The target is a Sphingomonadales protein containing an alkaline proteinase inhibitor/outer membrane lipoprotein Omp19 domain. The binder is a helical minibinder of 66 residues.

Target sequence: MAAFASGAKPAAAQVPAAGAADMAGDWTVDLRPSLDDAAYSQPMSLAVSDDRTLSGEFYGSPILAGRAGTSQGRTCAAFRTEDGSGPYHHSACLVEGRLVGQSWGEGRGFVLAWTAERD

Starting binder: QTEEEYRELFDEFMLEFFKEQRTNPAKAHVRFQRFKDEFLASGIFTEEEFQEMYEEAVEEYERAAQ

A model of the two together, with the target as the first chain:
């Protein structure tokens, strides 16, 4: 078969960037190190701009830098905060309407996995 | 509760914190945050005063670990 002579640009080939916008909103983050620990959660608010820059607040600290994106069919974000104990590096992905993520506390050398439910 | 009693609670907490920090730093972090929330809820110390107490405890611990 000869080469396709498709002159029309198929609109269906354009994948919307709406996936990153789905991370926006208010979330409750479950910060228990073990499911057997007493309940401990903290709020997170996320805003996603048109260029997929992430902003907001986590655990009372402003997000200093962040970005969201979609690859391999998954929407994820990476972002930074800091407090009196030093810098924190966070990442999370949307999984079945929840955020599944982790935080690296650089100052104290820990990684804490967490989940978040939309408020 | 007096300032002296809360200072003693803080000092006792920090000793246990440094022990747990060595073996389970994620759990130590969460316990620290919970303790700070409860400690400040008393209204006896400000967050700035808590930060100073924390920094002094870290310096003391680092000096003792020479």
């Amino acid at each position: 078969m000869a080469a396709f002579a498709s002159g029309a640009k198929p609109a269906a080939a354009q994948v919307p960037a709406a996936g990153a916008a789905d991370m926006a909103g208010d979330w409750t983050v479950d910060l228990r190190p073990s499911l057997d620990d007493a309940a401990y959660s903290q709020p997170m608010s996320l805003a996603v701009s048109d260029d997929r820059t992430l902003s907001g607040e986590f655990y009372g600290s402003p997000i200093l830098a962040g970005r969201a994106g979609t690859s391999q069919g998954r929407t994820c974000a990476a972002f930074r905060t800091e407090d009196g104990s030093g810098p924190y590096h966070h990442s999370a992905c949307l999984v079945e309407g929840r955020l599944v993520g982790q935080s690296w506390g650089e100052g104290r050398g820990f990684v804490l996995a967490w989940t978040a439910e939309r408020d | 509760q007096t300032e002296e009693e809360y200072r003693e609670l803080f000092d006792e907490f920090m000793l246990e914190f440094f022990k747990e920090q060595r073996t389970n730093p994620a759990k130590a972090h969460v316990r620290f945050q919970r303790f700070k929330d409860e400690f400040l809820a008393s209204g006896i110390f400000t967050e700035e005063e808590f930060q100073e107490m924390y920094e002094e405890a870290v310096e003391e611990y680092e000096r003792a670990a020479q």

The target's site combines strands, carrying D83, Y88, F110 and L112, with loops carrying P33, D37, Y40, Y59, G84, S85 and R108. All structures and outcomes here are model predictions, not experimental results.

## Design 1: position 51

Were the binder to take on Q to W at position 51, the predicted result would be improved binding. In helix 3, glutamine rests against target G84 and hydrogen bonds to its backbone. Tryptophan gives up that bond but lies across target D83, G84 and S85, and the broader cover probably outweighs the loss. The swap is kept.

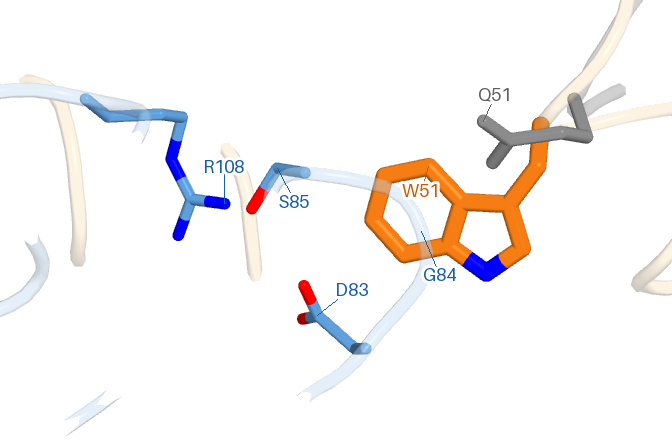
Q to W at position 51, with the old side chain gray, the new one orange, and target D83, G84, S85 and R108 blue. Dashes in these pictures mark polar contacts in a single prediction; the text goes by what most predictions agree on, which may be fewer bonds.

## Design 2: positions 27 and 32

Given K to R at position 27 and F to R at position 32, the model expects improved binding. Both sit in helix 2. Where lysine only grazes target P33, R27 settles against it and forms a salt bridge with target D37. Position 32 trades contact with target R108 for hydrogen bonds to the hydroxyl-bearing target residues S85 and Y88. Either swap could be responsible, and both carry forward.

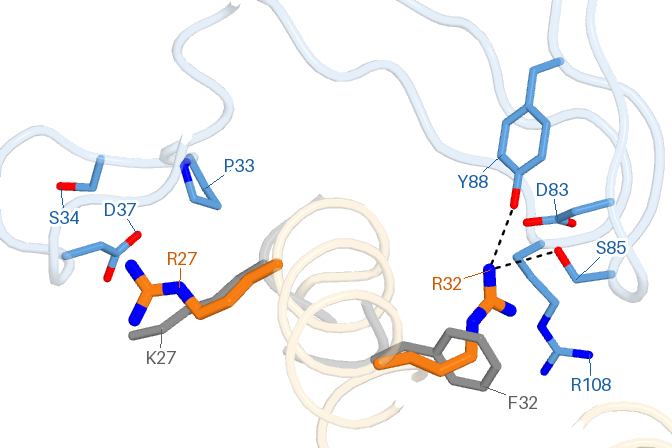
K to R at position 27 and F to R at position 32, with target P33, D37, S85, Y88 and R108.

## Design 3: position 25

When P to I at position 25 enters the running best, predicted binding is greatly weakened. Both residues touch target F110, but binder Q21 loses its hydrogen bond to the backbone of target R108, and binder H29 leaves target Y88. Proline's rigidity may help position this part of helix 2, and it stays.

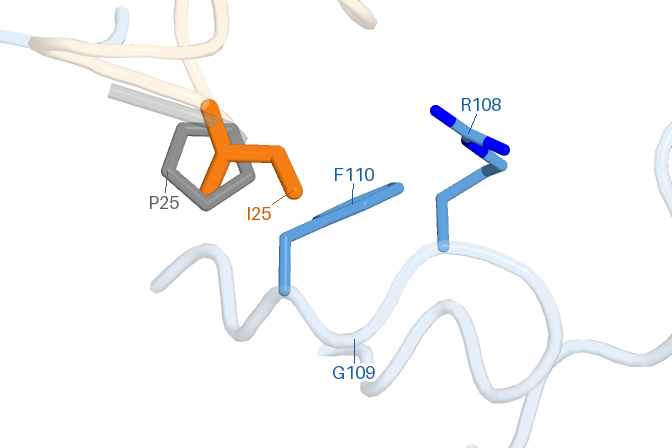
P to I at position 25, with target R108, G109 and F110.

## Design 4: positions 33 and 37

Consider Q to K at position 33 with D to F at position 37, which together worsen predicted binding. Lysine stays against target Y59 and replaces a hydrogen bond to target D83 with a salt bridge. Further along helix 2, phenylalanine finds no lasting partner, whereas aspartate hydrogen bonds to target Y40 and Y59. That loss may be the cost, and neither swap is kept.

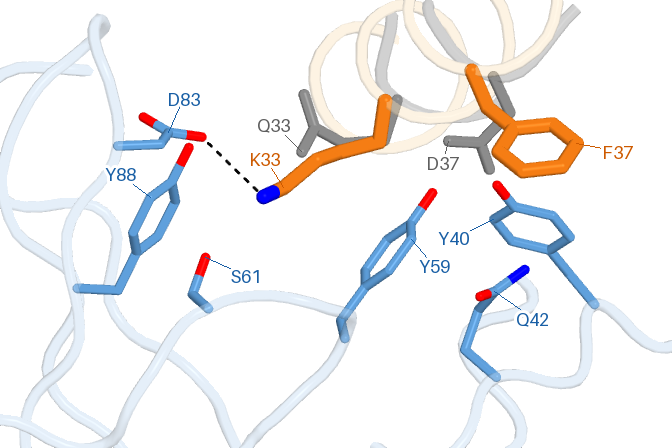
Q to K at position 33 and D to F at position 37, with target Y40, Y59 and D83.

## Design 5: positions 37 and 55

In this binder, D to E at position 37 with E to M at position 55 hardly alters modelled binding. The longer E37 loses the tyrosine hydrogen bonds and merely brushes target Y40 and Q42. Position 55, in helix 3, skims target G84 either way. The contacts do not explain why the lost bonds cost so little. The running best stands.

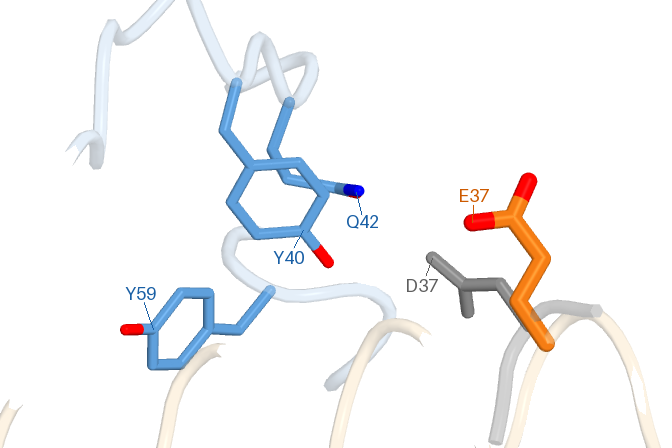
D to E at position 37, with target Y40, Q42 and Y59.

## Design 6: positions 20 and 34

Under E to L at position 20 and R to Q at position 34, predicted affinity goes up. Position 20, in helix 1, has no stable target contact before or after, and both residues at 34 lean on target Y40. Nearby, binder P25 gains contact with target G109 and binder Q33 with target Y40, so the benefit may be indirect. Both swaps join the running best.

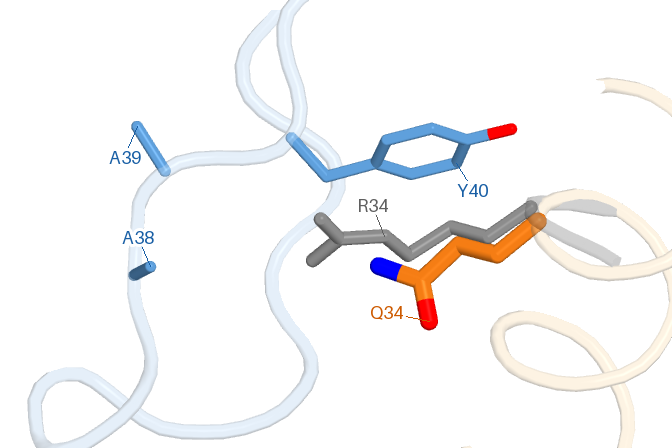
R to Q at position 34, with target A38, A39 and Y40.

## Design 7: positions 25 and 27

Were the binder to adopt P to Q at position 25 and R to Y at position 27, the expected result would be weaker binding. Glutamine keeps contact with target G109 but loses F110. Tyrosine still meets target P33 but, being uncharged, cannot preserve the salt bridge to target D37. Either loss could matter, and both swaps are dropped.

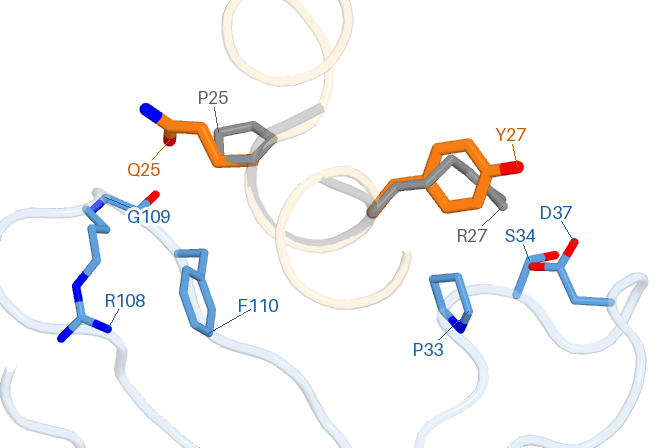
P to Q at position 25 and R to Y at position 27, with target P33, D37, G109 and F110.

## Design 8: positions 21 and 33

Given Q to R at both positions 21 and 33, the model expects diminished binding. In helix 1, R21 lets go of the target R108 backbone. R33 retains target Y59 but loses the hydrogen bonds to target Y40 and D83. Arginine may be too long for one or both sites, and the glutamines remain.

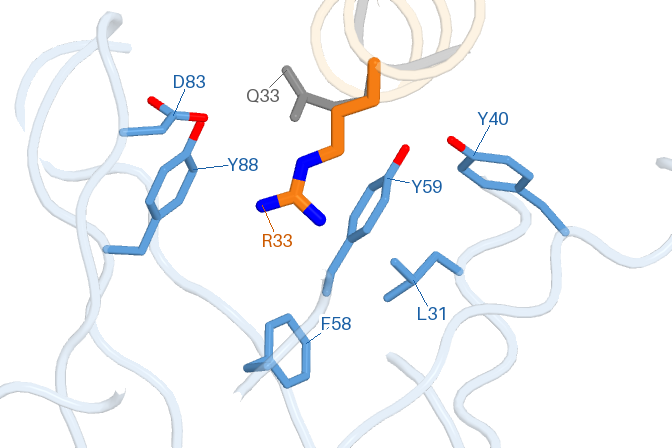
Q to R at position 33, with target Y40, Y59 and D83.

## Design 9: position 32

When R to W at position 32 is introduced, computed binding is weakened. Arginine sits near the like charge of target R108, while tryptophan can rest on that residue without repulsion. However, the hydrogen bonds to target S85 and Y88 disappear, and they seem to be worth more. The swap is discarded.

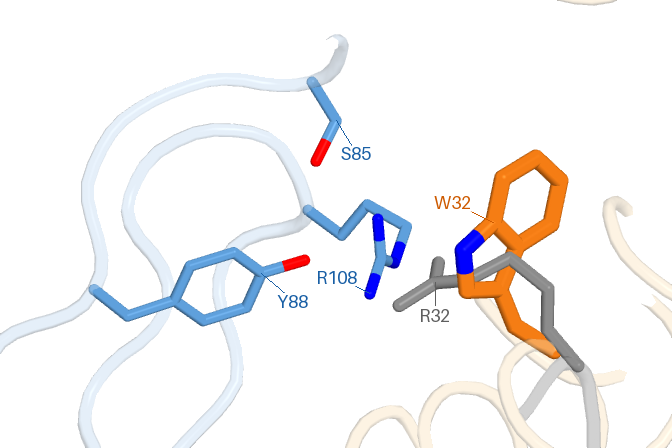
R to W at position 32, with target S85, Y88 and R108.

## Design 10: position 32

Consider R to M at position 32, which is predicted to worsen binding. Methionine is long and flexible like arginine, but cannot donate hydrogen bonds to target S85 and Y88, and it only grazes target R108. A long side chain alone appears insufficient, so R32 stays.

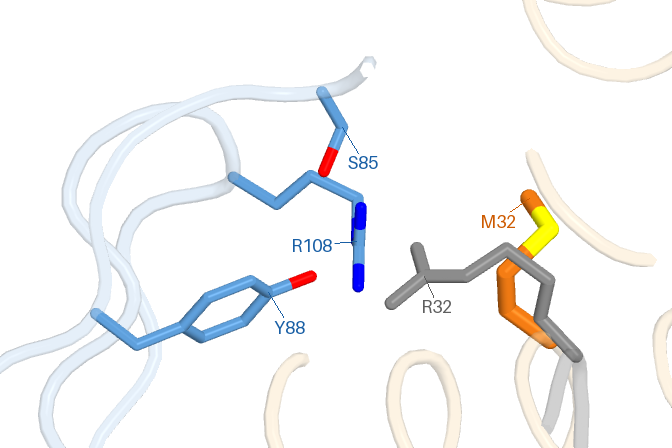
R to M at position 32, with target S85, Y88 and R108.

## Design 11: positions 32 and 33

In this binder, R to N at position 32 with Q to H at position 33 reduces modelled binding. Asparagine is polar but short, scarcely reaching target S85 and missing Y88. Histidine preserves contacts with target Y59 and D83 but loses Y40. The two effects cannot be separated, and neither swap carries forward.

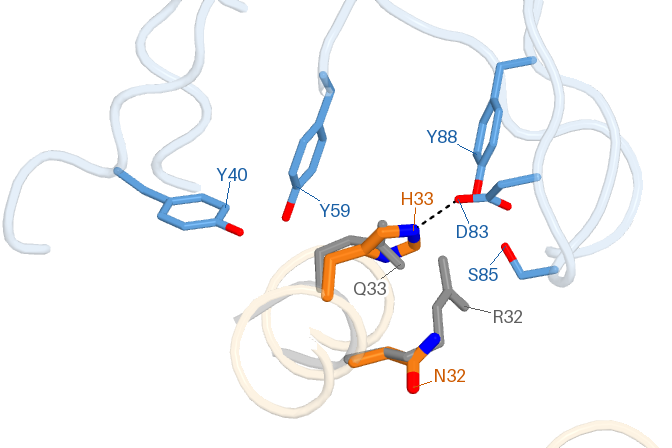
R to N at position 32 and Q to H at position 33, with target Y40, Y59, D83, S85 and Y88.

## Design 12: positions 25 and 27

Under P to N at position 25 and R to E at position 27, expected affinity goes down. Asparagine keeps contact with target F110 and hydrogen bonds to the backbone of target R108 and G109, though binder Q21 loses its own bond there. Glutamate still touches target P33 but cannot pair with the acidic target D37. Lost rigidity, reversed charge or both may outweigh the new bonds. The pair is set aside.

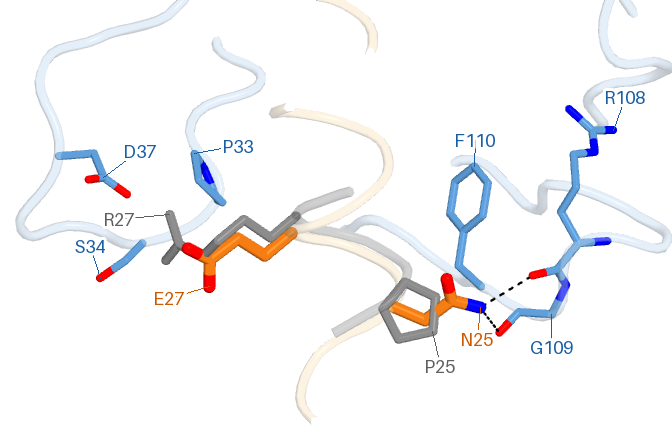
P to N at position 25 and R to E at position 27, with target P33, D37, R108, G109 and F110.

## Design 13: position 32

Were the binder to take on R to Y at position 32, predicted binding would weaken. Like tryptophan, tyrosine lies against target R108 instead of bonding to target S85 and Y88. Its hydroxyl apparently cannot substitute for arginine's guanidinium group, and arginine is retained.

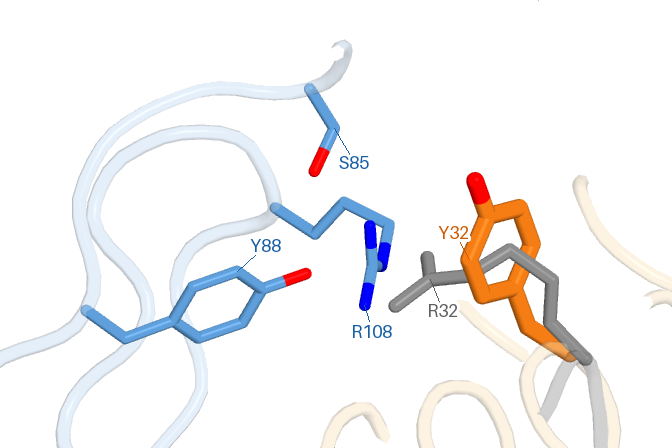
R to Y at position 32, with target S85, Y88 and R108.

## Design 14: positions 37 and 54

Given D to I at position 37 and Y to I at position 54, the model expects diminished binding. I37 exchanges a hydrogen bond to target Y40 for glancing contacts. In helix 3, I54 loses the contact that tyrosine's larger ring makes with target S85. Both losses may contribute, and neither swap is kept.

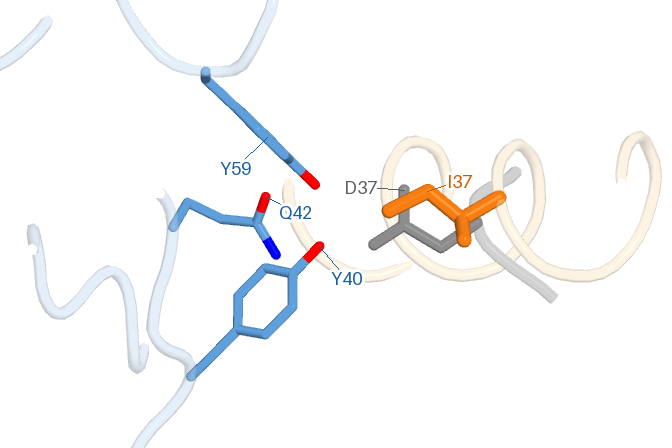
D to I at position 37, with target Y40, Q42 and Y59.

## Design 15: positions 26 and 27

When A to I at position 26 and R to L at position 27 are introduced, predicted binding is essentially unchanged. Alanine hardly reaches the target, whereas isoleucine nestles against target P33 and V111. Leucine keeps target P33 but forfeits the salt bridge to target D37. Added hydrophobic contact may offset that loss. The running best stands.

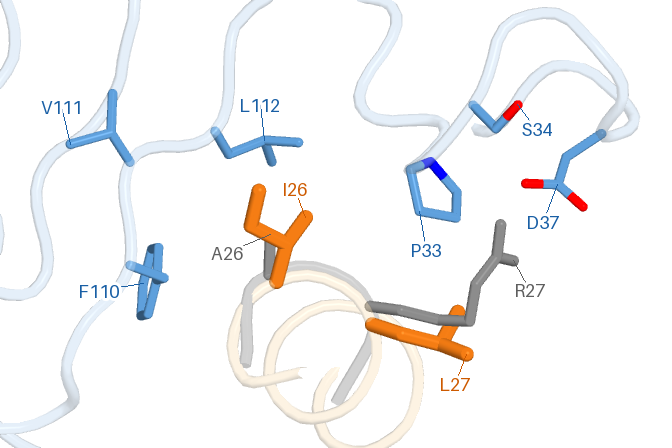
A to I at position 26 and R to L at position 27, with target P33, D37 and V111.

## Design 16: positions 29 and 51

Consider H to F at position 29 with W to R at position 51, which sharply worsens computed binding. In helix 2, phenylalanine keeps histidine's contacts with target Y88 and F110 and adds L112. Arginine touches only target G84, leaving D83 and S85. That shrinking footprint is a plausible cause, though F29 may share the blame. Both swaps are dropped.

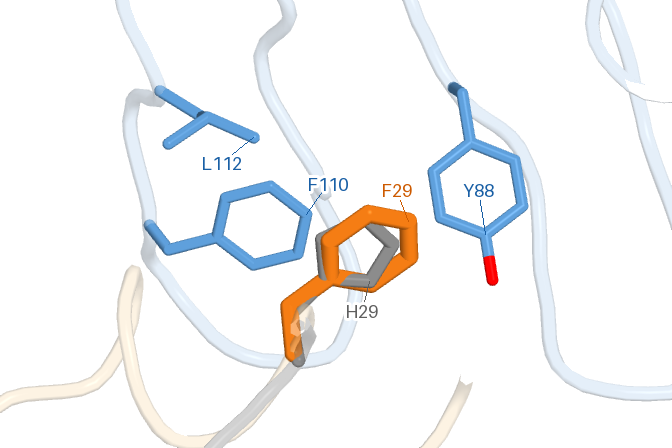
H to F at position 29, with target Y88, F110 and L112.

## Design 17: position 51

In this binder, W to F at position 51 leaves predicted binding about the same. Phenylalanine covers target D83, G84 and S85 as tryptophan does, suggesting that a smaller aromatic face suffices. W51 stays.

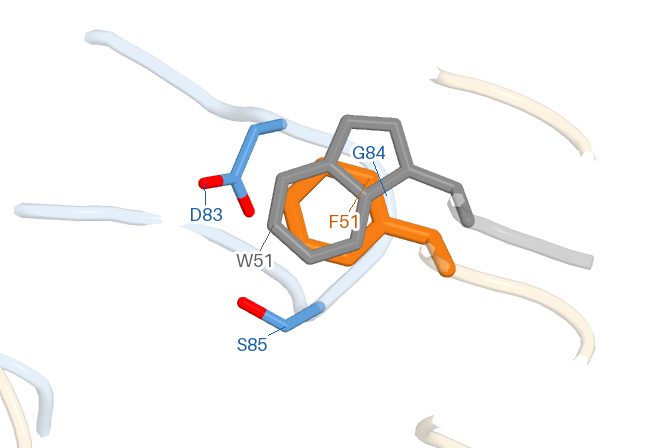
W to F at position 51, with target D83, G84 and S85.

## What the predictions favor

Design 6 is the overall best, with far better predicted binding than the start. It carries the new residues L20, R27, R32, Q34 and W51.

Final binder: QTEEEYRELFDEFMLEFFKLQRTNPARAHVRRQQFKDEFLASGIFTEEEFWEMYEEAVEEYERAAQ

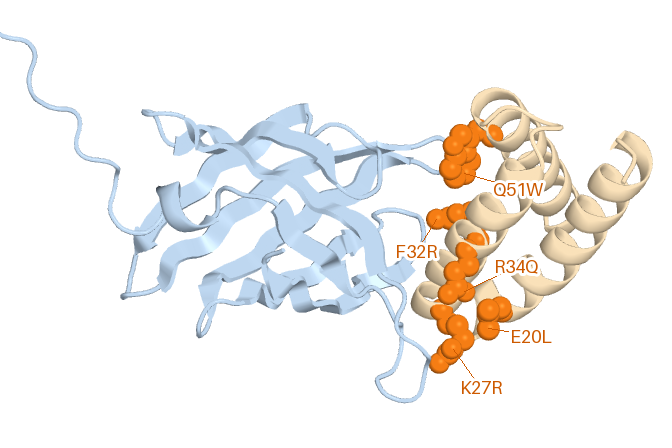
The final complex, with the target pale blue, the binder pale orange, and side chains that differ from the start as orange spheres.

The predictions favor an interface carried by helix 2, with support from helix 3. The clearest preferences are arginine at binder position 32, reaching target S85 and Y88, proline at 25 beside target G109 and F110, and an aromatic ring at 51 across target D83 to S85.

Paired swaps suggest, less firmly, keeping binder Q21 for the target R108 backbone, binder Q33 for target Y40, Y59 and D83, and an acidic residue at binder position 37 near target Y40. Binder R27 pairs with target D37, though leucine is tolerated alongside binder I26. Binder H29, V30 and Y54 supply further packing, but none is tested alone.

The predictions argue against replacing binder P25 or putting aromatic or nonpolar residues at 32. More tentatively, they disfavor hydrophobic residues at binder position 37, positive charge at 33 or 51, and negative charge at 27.